The nanobody covered a patch on a VapC family toxin, from a type II toxin-antitoxin system, where helices met two loops. The helices offered mainly hydrophobic side chains, one loop carried a short run of charged residues, and the other presented exposed backbone along with polar and nonpolar side chains.

Target sequence: MGRSQTLKILFDTNVFLWHVFADRKLGRKTKRLLERVDSELWLSPITLWECLILERDGRVQLEPNALRWVRDILTKHELREAPLNHEVALHTRIVHVENEDPADRFLAATAAVYDLTLVTGDDLLLKGSGYLVLPNE

Starting nanobody: QVKLEESGGGLVQAGRSLRLSCAASEHTGYIATLGWFRQAPGKERESVAVIELLEDDTSYADSVKGRFTISRDNAKKTLYLQMNSLKPEDTAVYYCAARYMSSGDDFSWGQGTQVTVSS

This is the structural model for those sequences.
Amino acid sequence: MGRSQTLKILFDTNVFLWHVFADRKLGRKTKRLLERVDSELWLSPITLWECLILERDGRVQLEPNALRWVRDILTKHELREAPLNHEVALHTRIVHVENEDPADRFLAATAAVYDLTLVTGDDLLLKGSGYLVLPNE
Amino acid sequence: QVKLEESGGGLVQAGRSLRLSCAASEHTGYIATLGWFRQAPGKERESVAVIELLEDDTSYADSVKGRFTISRDNAKKTLYLQMNSLKPEDTAVYYCAARYMSSGDDFSWGQGTQVTVSS
């Protein structure tokens, strides 16, 4: 059974941040896809945790502080939670991701478990298997 | 807009080193890109060294690779350019630059600092 152009989209962390800030690094096709009324936007707790790490490391500034920023984003945007649970953890054994980053493996497994399409600019995630993936373009 | 102030420029003999500093203040949130650019007389402004913060990627112009190093101190909100083995061709006004998330190609620029390399 094929799906139409309506997609259930799972963010990686950079795509999420580029989306919420409307940054030029977000690809034009990806931007149109994310802005469609019938697109479902899903977010993993892993991605929120990575935002906190990036802010701690000075790689992004989240005003007024990271915790308030995250709460504001979750209130402002219509985002569905992709839960991190036992089923996702077990599915990390089934997906194939060529890097050793556990966060990437959990995101790939999350995409597979919830039938989501992971949108990413990471070449290693794009080369993986066992989950649906689209490039940031 | 972020306020960028460069320092550390001057006259220096070829083969010697300089370290440029750029202090960032006011509206420093949401910066995606930090960089050093330069403009020699009669030439277009060119990138010298750039940091993409989310990607943790650093890039250099071919003409400065191996000689120049960009770095930052997040606590001090300061960007540095260490310039070693300077050549007369490095003579230019050096600009600190920052691009916010959400802007297109728009950079905020410092006023520039002159670097002059004598033979």
């Amino acid at each position: 059974m094929g799906r139409s152009q309506t997609l259930k989209i799972l963010f990686d962390t950079n795509v999420f941040l580029w989306h919420v800030f409307a940054d030029r690094k977000l690809g034009r096709k990806t931007k149109r896809l994310l802005e469609r009324v019938d697109s479902e936007l899903w977010l993993s707790p892993i991605t929120l945790w990575e935002c906190l790490i990036l802010e701690r490391d000075g790689r992004v500034q989240l005003e007024p502080n990271a915790l308030r920023w995250v709460r504001d984003i979750l209130t402002k945007h219509e985002l569905r939670e992709a839960p991190l649970n036992h089923e996702v953890a077990l599915h990390t054994r089934i997906v194939h991701v060529e890097n050793e980053d556990p966060a990437d493996r959990f995101l790939a497994a999350t995409a597979a478990v919830y039938d989501l399409t992971l949108v990413t600019g990471d070449d290693l995630l794009l080369k993986g298997s066992g989950y649906l993936v689209l490039p940031n373009e | 807009q972020v306020k960028l102030e460069e320092s550390g420029g001057g006259l220096v003999q070829a083969g010697r080193s300089l370290r440029l500093s750029c202090a960032a203040s006011e509206h420093t949130g949401y910066i995606a890109t930090l960089g050093w650019f330069r403009q020699a007389p009669g030439k277009e402004r060119e990138s010298v060294a750039v940091i993409e913060l989310l990607e943790d990627d650093t890039s250099y112009a071919d003409s400065v690779k191996g000689r120049f190093t960009i770095s930052r101190d997040n606590a001090k909100k300061t960007l540095y350019l260490q310039m070693n083995s300077l050549k007369p061709e490095d003579t230019a006004v050096y600009y600190c630059a920052a691009r916010y998330m959400s802007s297109g190609d728009d950079f905020s620029w410092g006023q520039g600092t002159q670097v002059t390399v004598s033979s």

All structures and outcomes described here came from computation, with effects judged by interface scores rather than by experiment. Residues are numbered sequentially along each chain, not by an antibody scheme, and mutations always refer to the nanobody.

In the starting model, CDR1 lay along the target loop from Gly58 to Glu63. CDR2 reached the target's helical Leu17 and Trp18, as well as Lys25 and Arg59, while CDR3 faced the target's Phe21, Asp23 and Arg24. Each variant was made from the best design so far, the current lead, and compared with it.

The first variant combined I31S in CDR1 with R99E in CDR3 and came out far behind in the prediction. Ile31 had made a backbone hydrogen bond to the target's Gln61, whereas serine held no steady contact. Arg99 had formed a salt bridge with the target's Asp23, and glutamate paired with Arg24 instead. The nanobody's Tyr30 also changed partners, and its Leu54 left the target's Trp18. The new salt bridge apparently did not make up for these changes.

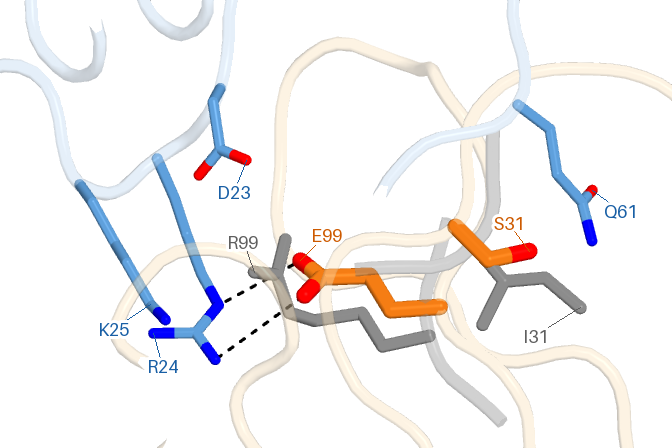
R99E and I31S are shown with target Asp23, Arg24, Lys25 and Gln61, with old side chains in gray, new ones in orange and target residues in blue. Throughout, dashed lines are the polar contacts of just the one model drawn; some don't hold up in repeat predictions, and the text doesn't count them.

E55L in CDR2 together with D105E in CDR3 was predicted to weaken binding greatly, and no reliable pose emerged. Glu55 had rested on the target's Trp18 and paired with Lys25, while Asp105 had paired with Arg24. Leucine cannot form a salt bridge, and glutamate carries the charge of aspartate farther out, so either change could have disturbed the pairing.

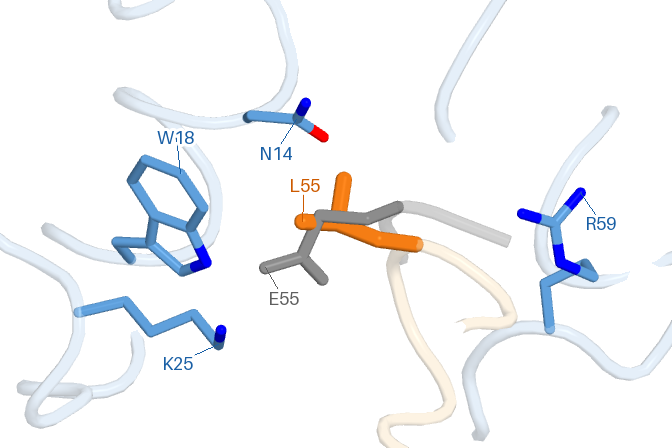
E55L is shown with target Asn14, Trp18, Lys25 and Arg59.

For L54W with R99W, the predicted effect was strongly negative, and the nanobody could not be placed with confidence. Its Leu54, in CDR2, had nestled against the target's Leu17, Trp18 and Val60, with its backbone hydrogen-bonded to Arg59. An indole may have been too large there, and tryptophan at position 99 had no charge to offer the target's Asp23.

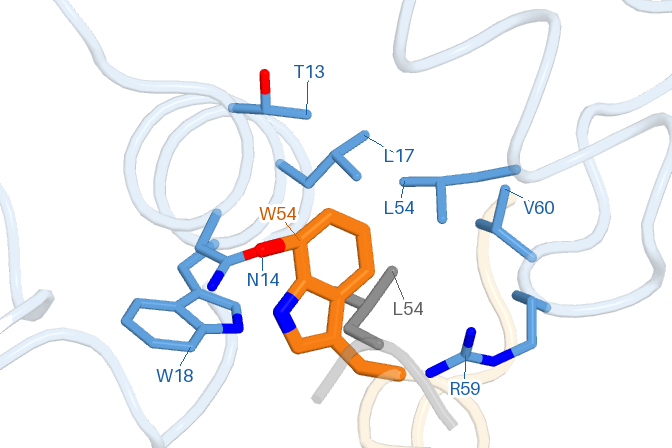
L54W is shown with target Thr13, Asn14, Leu17, Trp18, Leu54, Arg59 and Val60.

The pair E55G and M101L was far inferior by the score and likewise gave no dependable complex. Glycine removed the side chain that had met the target's Trp18 and Lys25. In CDR3, branched leucine replaced a flexible methionine that had lain against the target's Phe21, Asp23 and Val60.

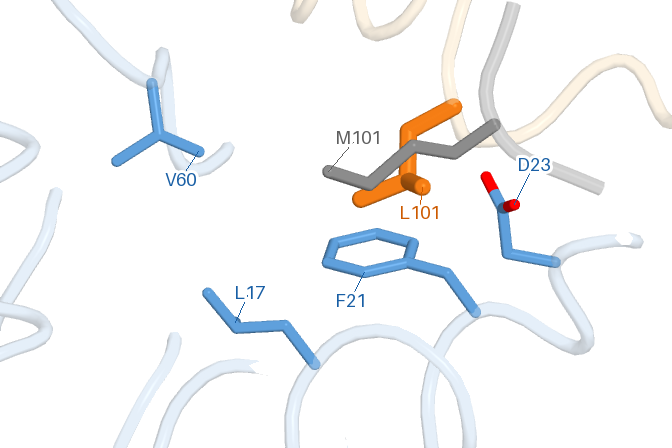
M101L is shown with target Leu17, Phe21, Asp23 and Val60.

Y30I in CDR1 with G104W in CDR3 was predicted to be about neutral. Isoleucine kept the packing of Tyr30 against the target's Phe21 and Gln61 but gave up Leu62 and Glu63, including a hydrogen bond to the Glu63 backbone. Tryptophan, like Gly104 before it, only grazed the target's Arg24. The longer reach of tyrosine thus seemed dispensable, although the starting design remained the current lead.

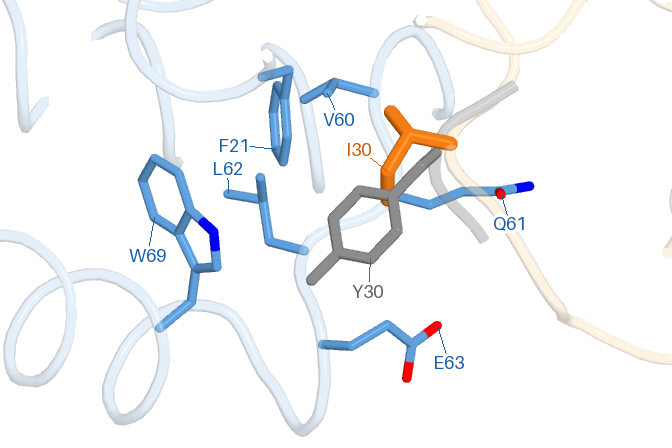
Y30I is shown with target Phe21, Val60, Gln61, Leu62, Glu63 and Trp69.

A variant carrying L54Y and G104P was predicted to be highly deleterious, with no trustworthy pose. Tyrosine again put an aromatic ring where leucine had fitted against the target's Leu17 and Trp18. Gly104 had made little contact, but proline restricts the backbone and may have reshaped CDR3.

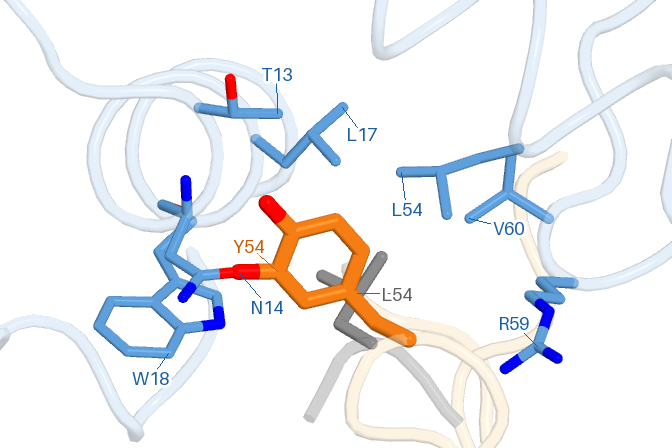
L54Y is shown with target Thr13, Asn14, Leu17, Trp18, Leu54, Arg59 and Val60.

G29D in CDR1 with D105E came out behind in the prediction. The backbone hydrogen bond from Gly29 to the target's Glu63 disappeared, perhaps through repulsion between the acids, and aspartate merely brushed Gln61. Glu105 failed to keep the salt bridge to the target's Arg24. The nanobody also lost some Tyr30 packing and the hydrogen bond from Ser102 to the target's Asp23. Because a pose survived here with D105E, E55L became the likelier cause of the earlier loss of pose.

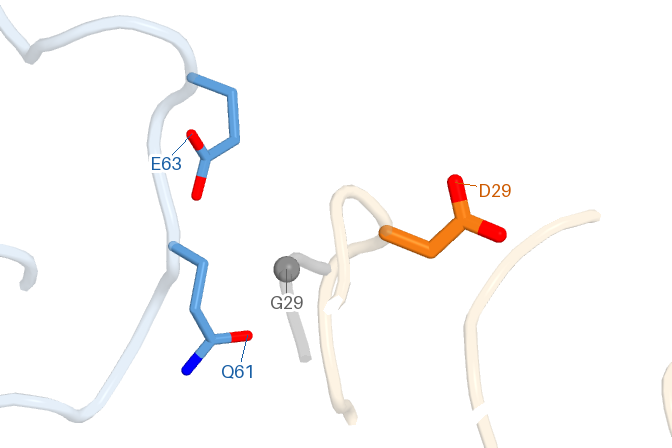
G29D is shown with target Gln61 and Glu63.

Introducing L53H in CDR2 and S102G in CDR3 left the score essentially unchanged. Histidine lost the packing and backbone hydrogen bond that Leu53 had made with the target's Arg59, while the nanobody's Tyr30 gained a bond to that residue's backbone. Gly102 still bonded to the target's Asp23, an interaction made through the main chain that needed no serine hydroxyl. The variant was not adopted.

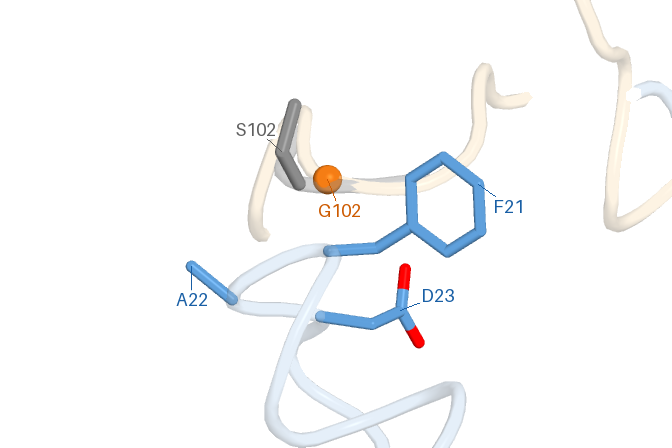
S102G is shown with target Phe21, Ala22 and Asp23.

With I31N and L54E, the predicted effect was severely negative and the binding mode uncertain. Glutamate would have placed a charge against the target's hydrophobic Leu17, Trp18 and Val60, where shedding water is costly. Asparagine replaced an isoleucine that had bonded to the target's Gln61 through its backbone, so any effect there may have been on loop shape.

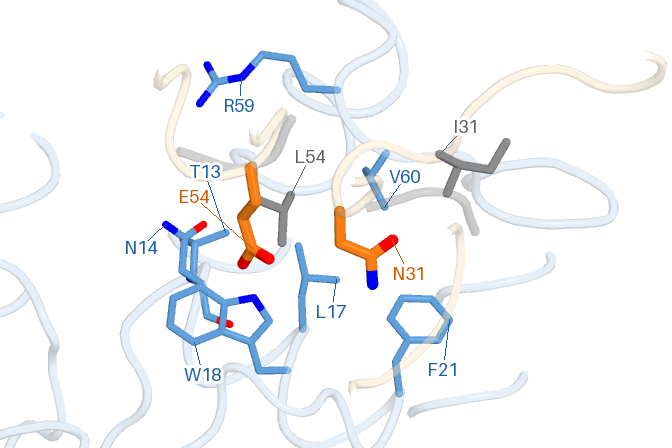
L54E and I31N, laid onto the earlier design's pose, are shown with target Thr13, Asn14, Leu17, Trp18, Phe21, Arg59 and Val60.

L54W returned alongside R99K, and the variant was markedly inferior by the score, again lacking a credible pose. Lysine preserved the positive charge that had paired with the target's Asp23, though not arginine's reach or flat guanidinium group. That this milder partner did not rescue the design added to the suspicion that tryptophan fitted poorly in place of the nanobody's Leu54.

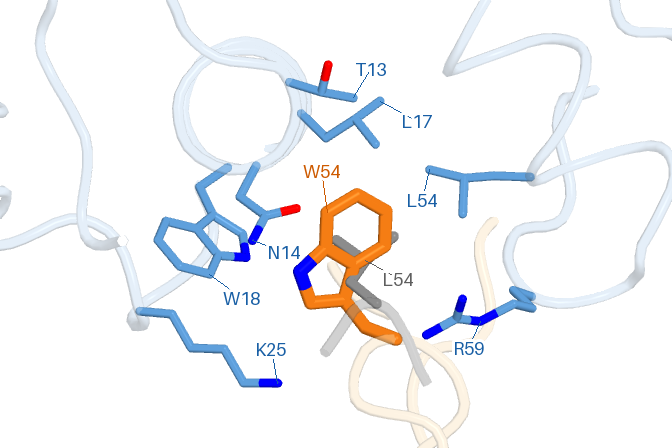
L54W is shown with target Thr13, Asn14, Leu17, Trp18, Lys25, Leu54 and Arg59.

I31Q with D56T in CDR2 was predicted to weaken binding sharply, leaving no well-defined complex. Asp56 had lain against the target's Arg59, and threonine removed a negative charge beside that basic side chain. Position 31 had again received a polar residue in place of isoleucine. The two effects could not be separated.

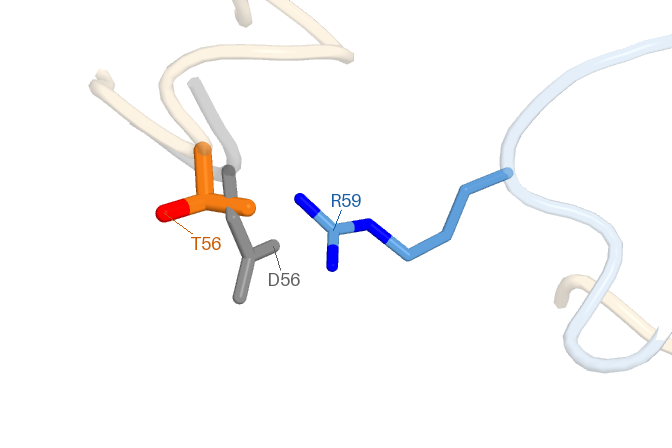
D56T is shown with target Arg59.

The combination of G29Q and L54K fell far behind in the prediction and could not be positioned reliably. Lysine would have brought a positive charge to the target's hydrophobic patch, near Arg59, so neither sign of charge appeared welcome there. Glutamine may also have constrained the backbone with which Gly29 had reached the target's Glu63.

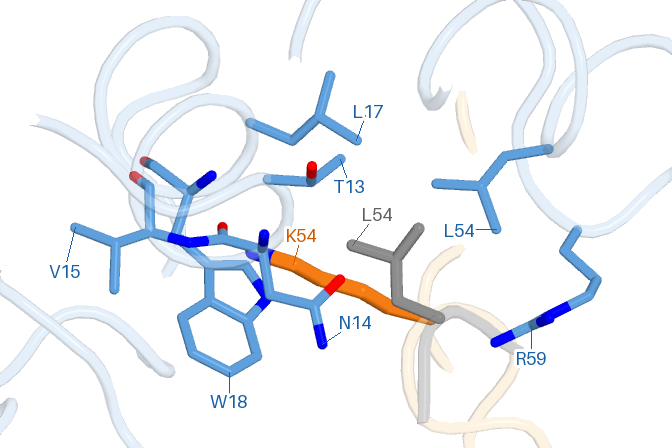
L54K, laid onto the earlier design's pose, is shown with target Thr13, Asn14, Val15, Leu17, Trp18, Leu54 and Arg59.

D57R in CDR2 together with S102G was predicted to be beneficial. Gly102 preserved the backbone hydrogen bond to the target's Asp23. The nanobody's Asp57 had made no steady contact, and the new arginine sat near the like-charged Lys25 of the target, as Arg99 now did too. These contacts did not explain the gain, and neither mutation was tested alone. Both were carried forward in what became the current lead.

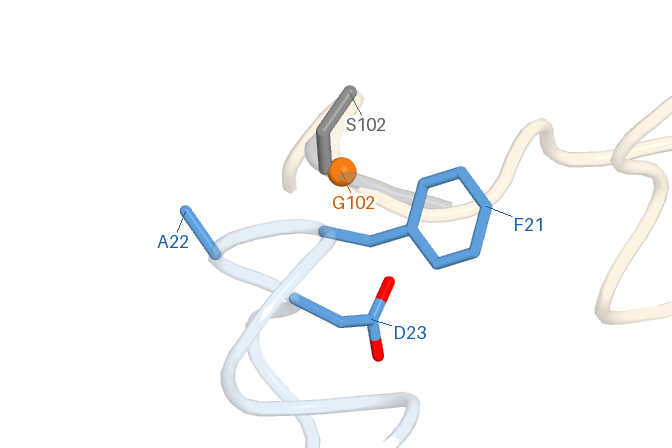
S102G is shown with target Phe21, Ala22 and Asp23.

On this new background, M101P with G102R was inferior by the score. Proline still met the target's Phe21 and Asp23, as methionine had. Arginine, however, lay against the target's Ala22 and lost the backbone hydrogen bond to Asp23, while the nanobody's Tyr30 slipped off Gln61. A rigid proline next to a bulky residue may have turned the CDR3 backbone away from its partner.

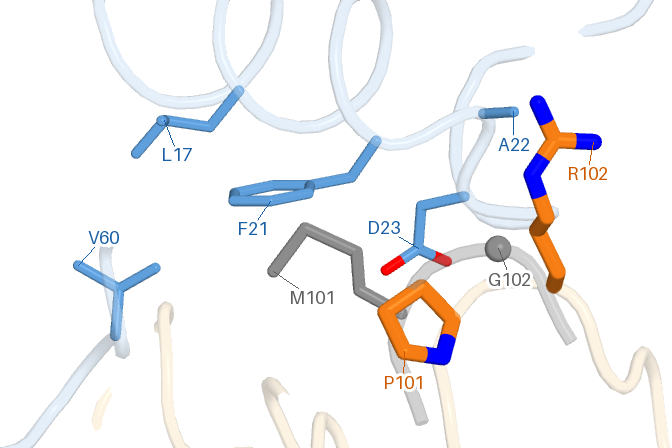
M101P and G102R are shown with target Leu17, Phe21, Ala22, Asp23 and Val60.

The predicted effect of I31L with M101L was negative. Ile31 had no steady target contact in the current lead, and leucine there scarcely reached the target's Arg59. Leu101 retained methionine's contacts with the target's Phe21 and Asp23. No lost contact accounted for the decline, which may have reflected a subtler difference in side-chain shape.

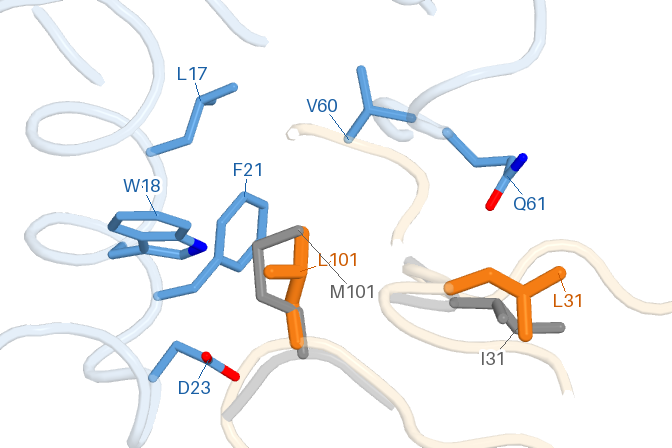
M101L and I31L are shown with target Leu17, Trp18, Phe21, Asp23, Val60 and Gln61.

T28K in CDR1 with M101F also came out behind in the prediction. Thr28 had made no lasting contact, and lysine only skimmed the target's Gln61 and Glu63. Phenylalanine kept methionine's partners and added the target's Trp18 and Val60. Broader packing therefore did not guarantee a better result, although the lysine may have been responsible.

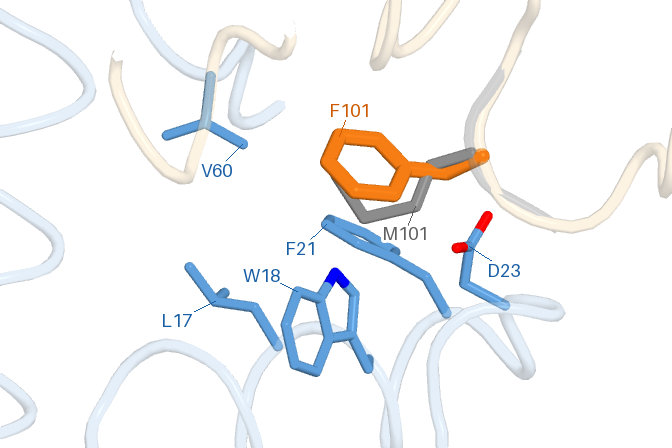
M101F is shown with target Leu17, Trp18, Phe21, Asp23 and Val60.

R99N with D105S was predicted to be strongly deleterious. The salt bridges from Arg99 to the target's Asp23 and from Asp105 to its Arg24 both vanished, and the short, neutral replacements hardly reached Arg24. The nanobody's Tyr30 also lost its packing on the target's Gln61. Removing the positive charge near the target's Arg24 and Lys25 evidently did not compensate for the missing pairs.

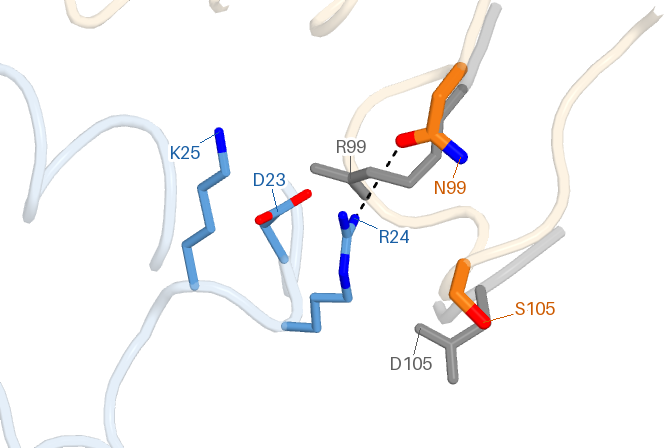
R99N and D105S are shown with target Asp23, Arg24 and Lys25.

Y30N in CDR1 with Y100F in CDR3 was predicted to strengthen binding. Asparagine kept tyrosine's contacts with the target's Phe21 and Gln61, added Val60, and formed a hydrogen bond to the Gln61 backbone. The nanobody's Gly29 gained a backbone hydrogen bond to the same residue, and Asp105 gained packing against the target's Arg24. Phe100, like Tyr100, made only glancing contact with the target's Asp23. The contacts suggested that a short amide let CDR1 settle against the target loop, but Y100F could have contributed indirectly. Both mutations were kept.

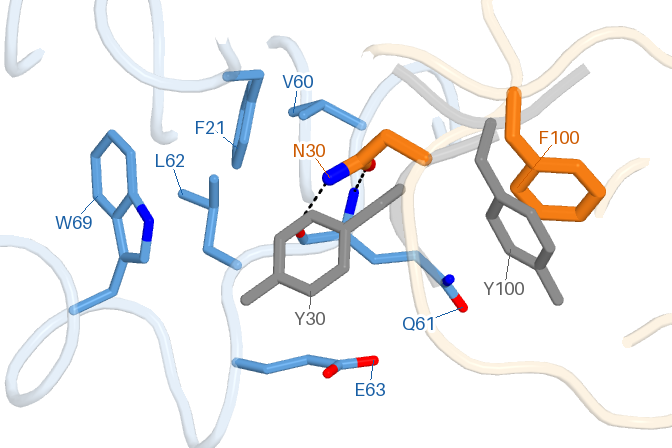
Y30N and Y100F are shown with target Phe21, Val60, Gln61, Leu62, Glu63 and Trp69.

That variant was the best overall. It carried Y30N, D57R, Y100F and S102G, had a confidently modelled interface, and was far superior to the starting design by the score.

Final nanobody: QVKLEESGGGLVQAGRSLRLSCAASEHTGNIATLGWFRQAPGKERESVAVIELLEDRTSYADSVKGRFTISRDNAKKTLYLQMNSLKPEDTAVYYCAARFMGSGDDFSWGQGTQVTVSS

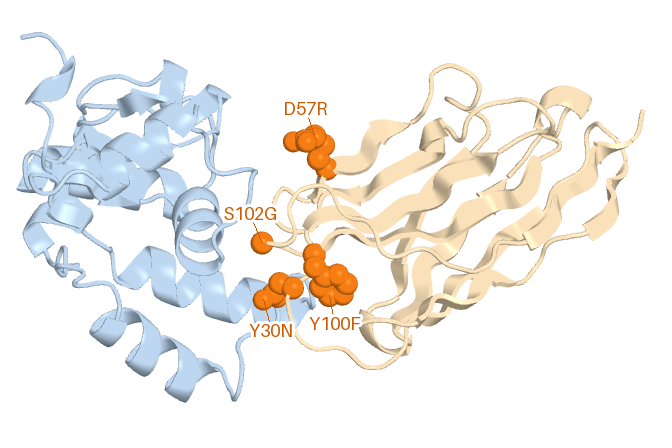
The whole final complex is shown with the target in pale blue, the nanobody in pale orange and the side chains that differ from the start as orange spheres.

The predictions favored a binder with a hydrophobic center of modest bulk. At nanobody position 54 this meant leucine against the target's Leu17 and Trp18, since every variant with an aromatic or charged residue there lost its pose. At position 101, against the target's Phe21, variants with leucine, proline or phenylalanine all trailed those with methionine. Because mutations came in pairs, these preferences remained inferences.

Along the target's charged loop, the predictions favored matching partners: nanobody Arg99 for Asp23, Asp105 for Arg24, and Glu52 and Glu55 for Lys25. Hydrogen bonds involving the main chain completed the interface, joining nanobody Gly29 and Asn30 to the target's Gln61, Leu53 and Leu54 to Arg59, framework Arg72 to Gly58, and Gly102 to Asp23. Small residues suited positions 29 and 102, a short amide suited position 30, and isoleucine was best left at 31. The changes to avoid, by these predictions, were bulk or charge at position 54, removal or reshaping of the salt-bridging side chains, and substitutions likely to pull the loop backbones away from the target.